User: The target is a cytochrome b5 heme-binding domain-containing protein from Ixodidae, the hard ticks, and the sequence I have may be only one domain of it.
Target sequence: MTTTTITLEELQKHNSKNDVWILFRGEVYDVTKYVGEHPGGDALLRYAGKDASKAVSEQPAHKCVFNFIRSKLKTFHVGKLAEET
The binder is an 88-residue minibinder.
Starting binder sequence: SARRERQLELLIELLGLYLEYQEVAETSMDSDDFEEEMDDILRKFMRTVEELLEEGVMSRRERRRIKRAMRAYHREMMRKRRERKANQ
What does the binding site look like?

Expert: It is a largely greasy surface with polar spots around it. On the target, Phe24, Leu44, Val65, Phe66, Phe68, Ile69, Leu73 and Phe76 offer hydrophobic contact, while His38, Arg46, His62 and Lys72 offer polar or charged partners. The binder covers this surface mainly with helix 1, and helix 3 adds a second face around target Ala61, Cys64 and Phe68. Everything said here about structure and binding is inferred by computation, not observed in an experiment.

User: Could you say whether Y18T+L19F is a favourable change for binding the target?

Expert: No, it is predicted to be unfavourable, so the parent sequence stays as it is. Both positions are in the middle of helix 1. Binder Tyr18 hydrogen-bonds to target His62 and packs against His62, Val65 and Phe66; Thr18 keeps only the packing on His62. Phe19 does the reverse, holding Tyr47 and Phe66 and adding Leu44, Ala52 and Ala55. Perhaps threonine is too small to fill the space the tyrosine ring occupied, but the two substitutions are not separated here.

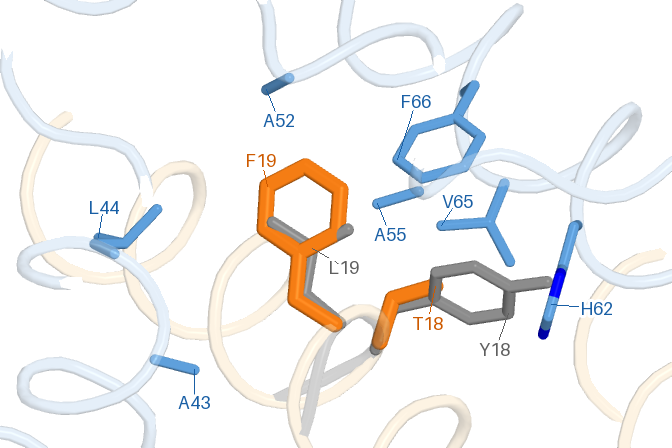
Close-up of Y18T+L19F, with the old side chains in gray, the new ones in orange, and target residues including His62, Val65 and Phe66 in blue. These views use one predicted model apiece and draw its polar contacts as dashes; the description keeps to bonds found in a majority of the models.

User: Rank R4Y against the parent sequence: which binds the target more strongly?

Expert: Neither; the two are predicted to be equivalent, and the parent sequence is kept. Arg4 sits near the start of helix 1, where its side chain hydrogen-bonds to the backbone of target Thr75 and lies against Phe76. Tyr4 gives up the hydrogen bond and keeps Phe76. That bond probably contributes little, or the tyrosine ring makes up for it.

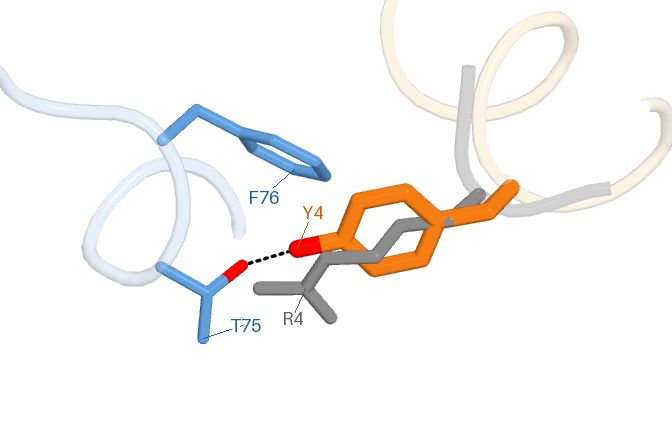
Close-up of R4Y beside target residues Thr75 and Phe76.

User: My colleague thinks the E5A+Y18F design binds more poorly than the parent sequence. Is that true?

Expert: No, it is predicted to bind more strongly, and it becomes the new parent sequence. At position 5, early in helix 1, glutamate's salt bridge with target Lys33 disappears, and Ala5 only grazes Tyr34. At position 18, phenylalanine loses the hydrogen bond to His62 but still packs on His62, Val65 and Phe66, and it picks up Ala61. A purely hydrophobic ring may suit this greasy pocket better than tyrosine, though the gain belongs to the pair and can't be credited to either substitution.

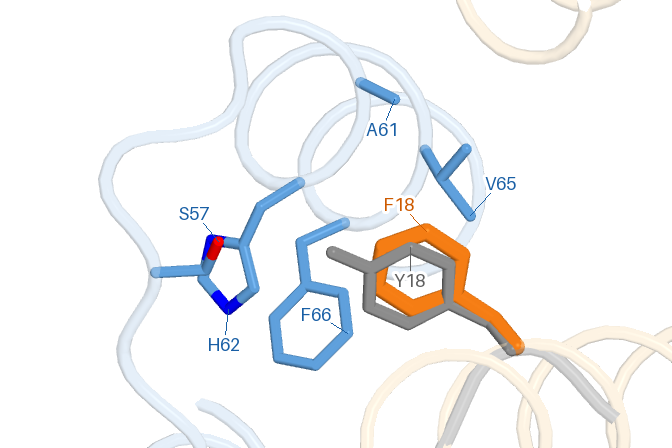
Close-up of Y18F, with target residues Ala61, His62, Val65 and Phe66 among those drawn.

User: What is the impact of L19N on the binding strength of this binder?

Expert: Predicted binding strength decreases, so this design is not carried forward. In the parent sequence, Leu19 packs on target Tyr47 and Phe66. Asn19 instead hydrogen-bonds to Tyr47 and to the backbone of Ala52, and the contact with Phe66 is gone. The likely reason is that a polar side chain gives up hydrophobic contact here, and the new hydrogen bonds don't repay it. Near the start of the helix, Arg4 also loses its contacts with Thr75 and Phe76.

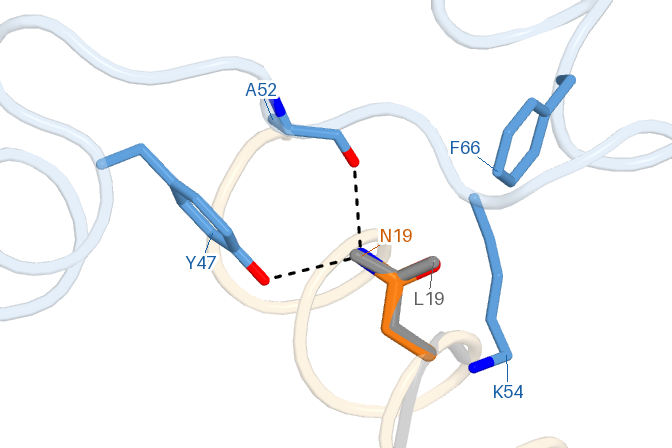
Close-up of L19N, with the old binder laid onto the new pose and target residues Tyr47, Ala52, Lys54 and Phe66 drawn.

User: Is I12M+R65L a favourable change?

Expert: No, the prediction is unfavourable, and the parent sequence stands. Position 12, in helix 1, changes little: Met12 touches the same target residues as Ile12, namely Val31, Tyr34 and Leu73. Position 65, in helix 3, goes from packing on Cys64 to little more than brushing it. Elsewhere, Arg4 and Glu9 lose their hydrogen bonds to Thr75 and His38. These shifts don't clearly explain the result, and nothing shows which substitution is responsible.

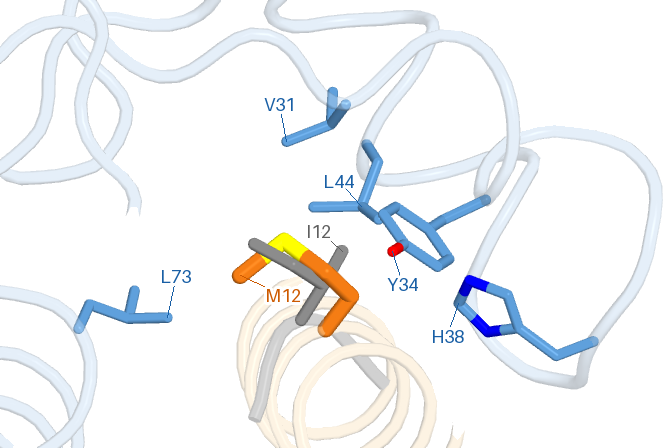
Close-up of I12M with target residues Val31, Tyr34, His38, Leu44 and Leu73.

User: Between L17V+L19T and the parent sequence, which binds the target more strongly?

Expert: The parent sequence, by a large predicted margin, so it is kept. Leu17 rests on target Pro39 and Gly40, whereas Val17 has no lasting contact with the target. Leu19 covers Tyr47 and Phe66, whereas Thr19 touches Lys54 instead. Contacts made by Glu9, Glu13 and Leu15 in the same helix are lost too. Two smaller side chains probably leave hydrophobic surface uncovered, but their shares of the loss can't be told apart.

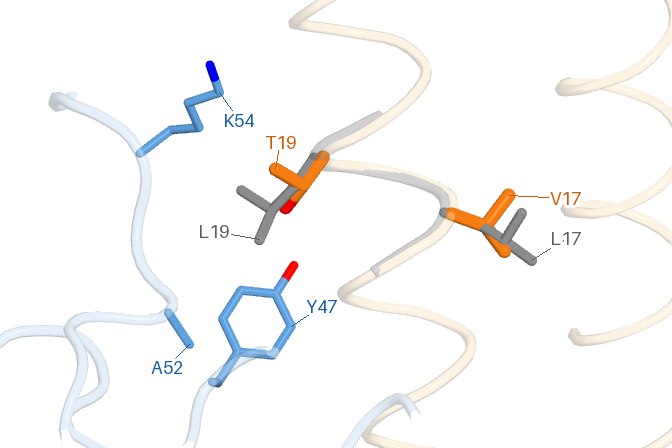
Close-up of L17V+L19T, with the old binder laid onto the new pose and target residues Tyr47, Ala52 and Lys54 drawn.

User: My colleague expects E9R to bind more poorly than the parent sequence. Do you agree?

Expert: No, it is predicted to bind more strongly, and E9R joins the parent sequence. Glu9, in the first half of helix 1, packs on target Tyr34 and His38 and hydrogen-bonds to His38. Arg9 keeps the packing but not the hydrogen bond. Binder Glu13, one turn along, now hydrogen-bonds to His38 and packs on it as well. Swapping a negative charge for a positive one may suit this edge of the site, and His38 still has an acidic partner.

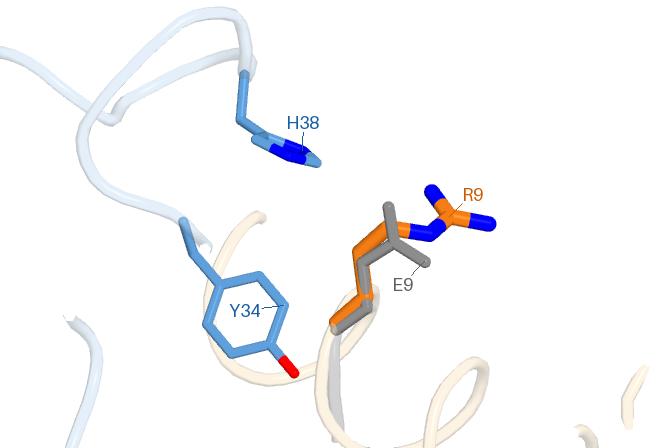
Close-up of E9R beside target residues Tyr34 and His38.

User: How does F18W affect the binding strength?

Expert: It is predicted to decrease greatly, and the substitution is dropped. Phe18 packs on target Ala61, His62, Val65 and Phe66. Trp18 keeps the last three, loses Ala61, and reaches Phe24 and Val56. Around it, Ile12 loses Leu44, Leu15 loses Phe66 and Ala69 loses Cys64. The larger ring system probably crowds its neighbours, so its own extra contacts come at their expense.

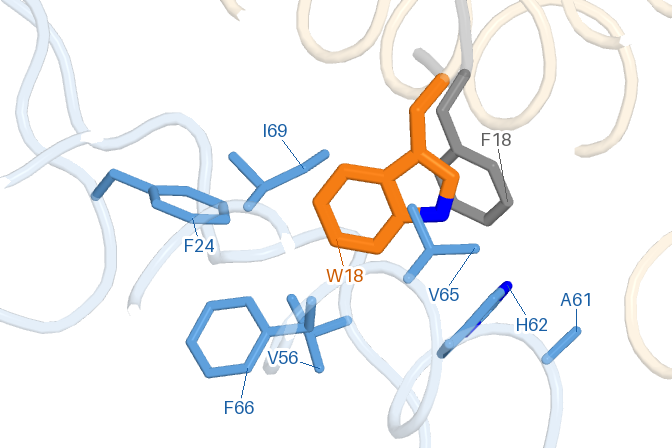
Close-up of F18W among target residues including Phe24, Val56, Ala61, His62, Val65 and Phe66.

User: Would E13I be a favourable change?

Expert: No, it is predicted to be strongly unfavourable, and the parent sequence is unchanged. Glu13, in helix 1, hydrogen-bonds to target His38 and packs on His38 and Pro39. Ile13 still touches His38 but loses both the hydrogen bond and Pro39. A hydrocarbon side chain can't hydrogen-bond to the histidine, which is the likeliest cost.

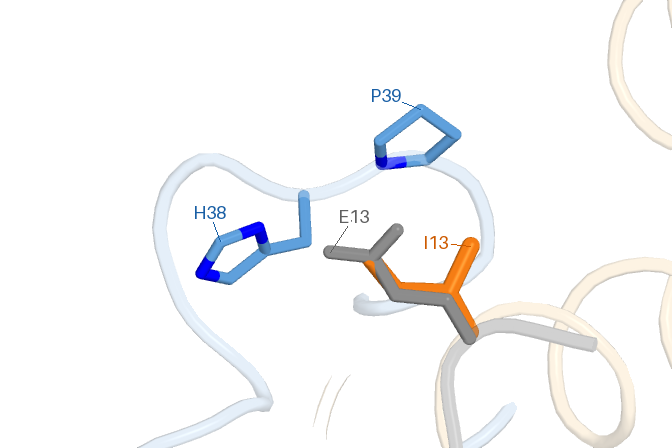
Close-up of E13I beside target residues His38 and Pro39.

User: Rank L8K against the parent sequence: which looks stronger?

Expert: The variant is predicted to be stronger, and it becomes the parent sequence. Leu8, in the first half of helix 1, packs on target Tyr34 and Phe76. Lys8 keeps both contacts, and its side chain adds a hydrogen bond to the backbone of Asp30. Further along the helix, Gln22 gains a hydrogen bond to the backbone of Ala55, while Leu15 loses Leu44. Lysine seems to work because its long chain can lie on greasy residues while its charged end meets a polar partner.

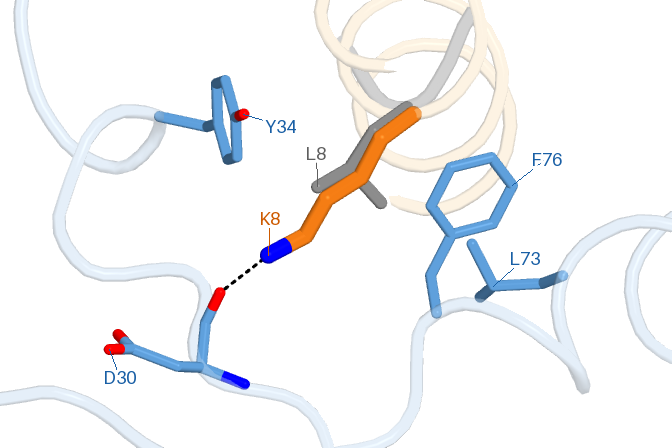
Close-up of L8K with target residues Asp30, Tyr34, Leu73 and Phe76.

User: Does the G16S+Q22E design bind more poorly than the parent sequence, as my colleague believes?

Expert: Yes, your colleague's view matches the prediction, and the drop is large, so the parent sequence remains. Position 16, mid-helix 1, lies at the margin of target Gly40, Ala43 and Leu44 with either residue. At position 22, near the end of that helix, glutamine hydrogen-bonds to the backbone of Ala55 and packs on that residue, while Glu22 hydrogen-bonds to His62 instead. Lys8 also loses its hydrogen bond to Asp30. Losing the Ala55 contacts may matter, but the paired substitutions leave the cause open.

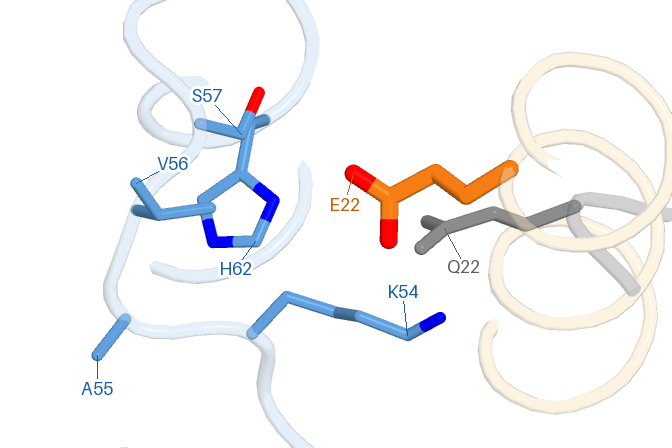
Close-up of Q22E, with target residues Lys54, Ala55, Val56, Ser57 and His62 drawn.

User: What does M70L do to the binding strength?

Expert: Predicted binding strength is essentially unaffected, so the parent sequence is kept. Position 70 is in helix 3, and methionine and leucine both pack on target Val65. They are hydrophobic and similar in size, which probably makes them interchangeable here. A few contacts shift in helix 1, with no clear net effect.

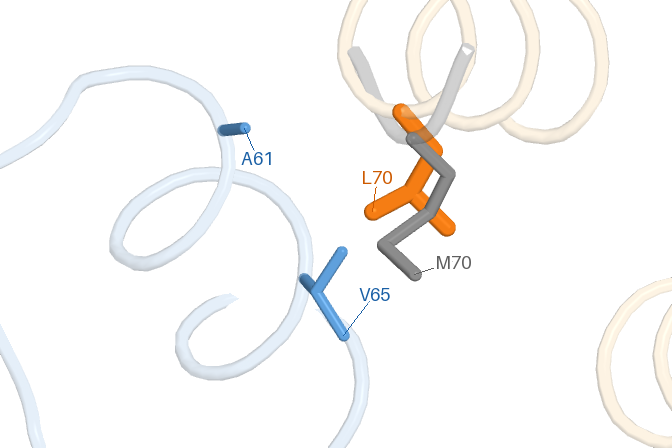
Close-up of M70L beside target residues Ala61 and Val65.

User: Is A69F favourable for binding?

Expert: It is predicted to be neutral, neither favourable nor harmful, and it is not adopted. Ala69, in helix 3, packs on target Ala61 and Cys64. Phe69 keeps both and adds Pro60. The larger ring evidently fits, but its extra contact at this spot seems to be worth little.

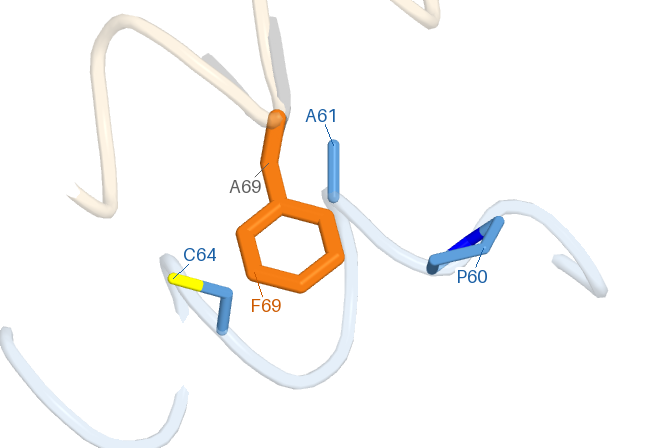
Close-up of A69F with target residues Pro60, Ala61 and Cys64.

User: Which binds the target more strongly, the E13L design or the parent sequence?

Expert: The parent sequence, with a large predicted advantage, so it stays. As with isoleucine at this position, Leu13 still packs on target His38 but loses glutamate's hydrogen bond to it and the contact with Pro39. Lys8 also loses its hydrogen bond to Asp30 and its contact with Tyr34, and Arg4 loses Phe76. The shared fault of the two aliphatic residues is probably that neither can hydrogen-bond to His38.

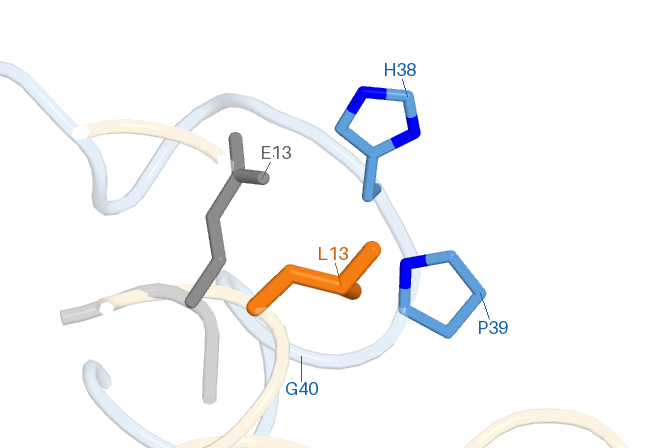
Close-up of E13L beside target residues His38, Pro39 and Gly40.

User: My colleague says E23H binds more poorly than the parent sequence. Is that right?

Expert: No, predicted binding is comparable, and the parent sequence is retained. Glu23, at the far end of helix 1, packs on target Arg46 and forms a salt bridge with it. His23 keeps the packing without the salt bridge. That charge pair is probably worth little here, perhaps because it sits at the edge of the interface.

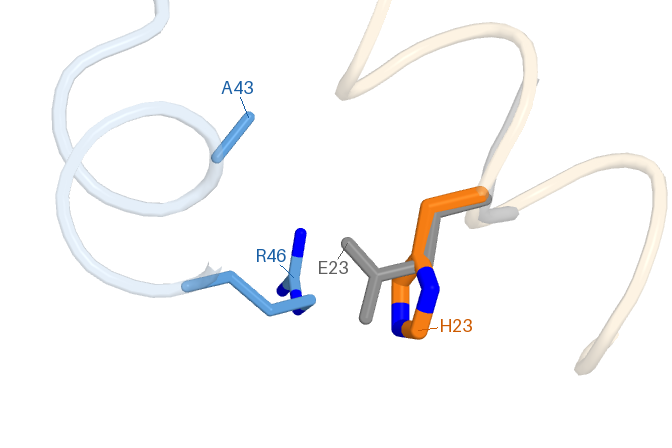
Close-up of E23H beside target residues Ala43 and Arg46.

User: And what is the effect of R9V on binding strength?

Expert: It is predicted to fall sharply, so Arg9 stays. Val9 still packs on the same target residues, Tyr34 and His38, so its own contacts don't explain the drop. Other contacts do shift: Lys8 loses its hydrogen bond to Asp30, and Arg4 loses Phe76. The loss of arginine's positive charge is a plausible cause, but only an inference.

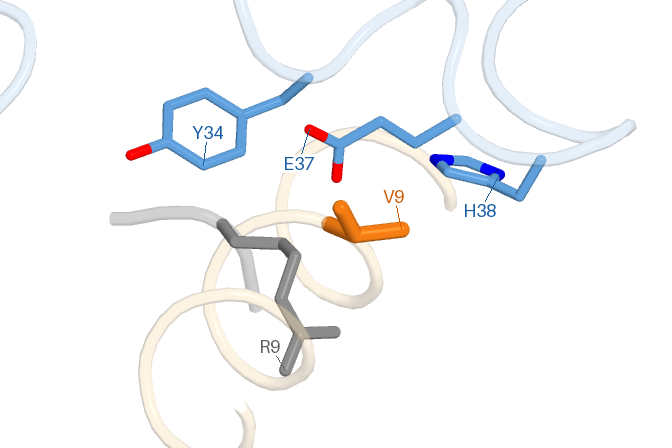
Close-up of R9V with target residues Tyr34, Glu37 and His38.

User: Which sequence is the best overall, then?

Expert: It is the parent sequence as it stood after L8K, carrying E5A, L8K, E9R and Y18F. It is predicted to bind far more strongly than the starting sequence, though whether it binds in reality is unknown.
Best binder sequence: SARRARQKRLLIELLGLFLEYQEVAETSMDSDDFEEEMDDILRKFMRTVEELLEEGVMSRRERRRIKRAMRAYHREMMRKRRERKANQ

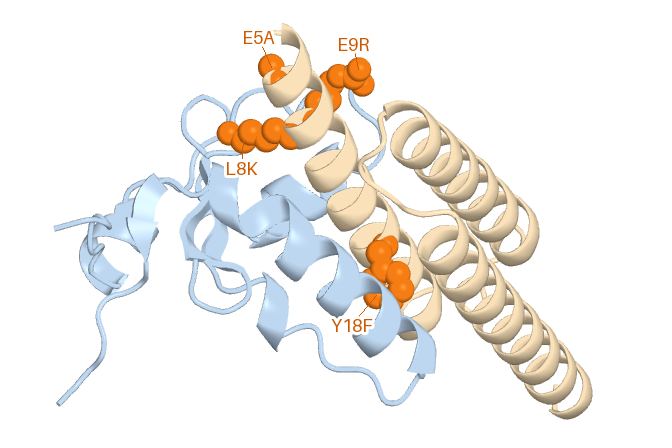
The whole final complex, with the target in pale blue, the binder in pale orange, and the side chains that differ from the start as orange spheres.

User: What does this target want from a binder?

Expert: The predictions favor a hydrophobic helix 1 with polar side chains at chosen points. Position 18 favors phenylalanine against target His62, Val65 and Phe66. Tryptophan alone is strongly disfavoured; threonine also did worse, but alongside L19F, and phenylalanine's own gain came together with E5A.

Position 19 favors leucine on Tyr47. Asparagine alone weakens predicted binding, while phenylalanine and threonine were only tried in losing pairs. Leu17, on Pro39 and Gly40, also looks worth keeping, though the evidence is again a pair.

Position 13 wants glutamate, which can hydrogen-bond to His38; isoleucine and leucine both cost a great deal. Position 9 favors arginine over glutamate, and valine is a poor replacement. Position 8 favors lysine, which combines greasy contact with a hydrogen bond to the backbone of Asp30. Gln22 is best left alone, with the caution that Q22E was tested only with G16S.

Positions 4, 23, 69 and 70 look tolerant of the single substitution tried at each. So avoid aliphatic residues at 9 and 13, a polar residue at 19 and an oversized ring at 18, and don't assume that an added contact or hydrogen bond will raise the predicted binding strength.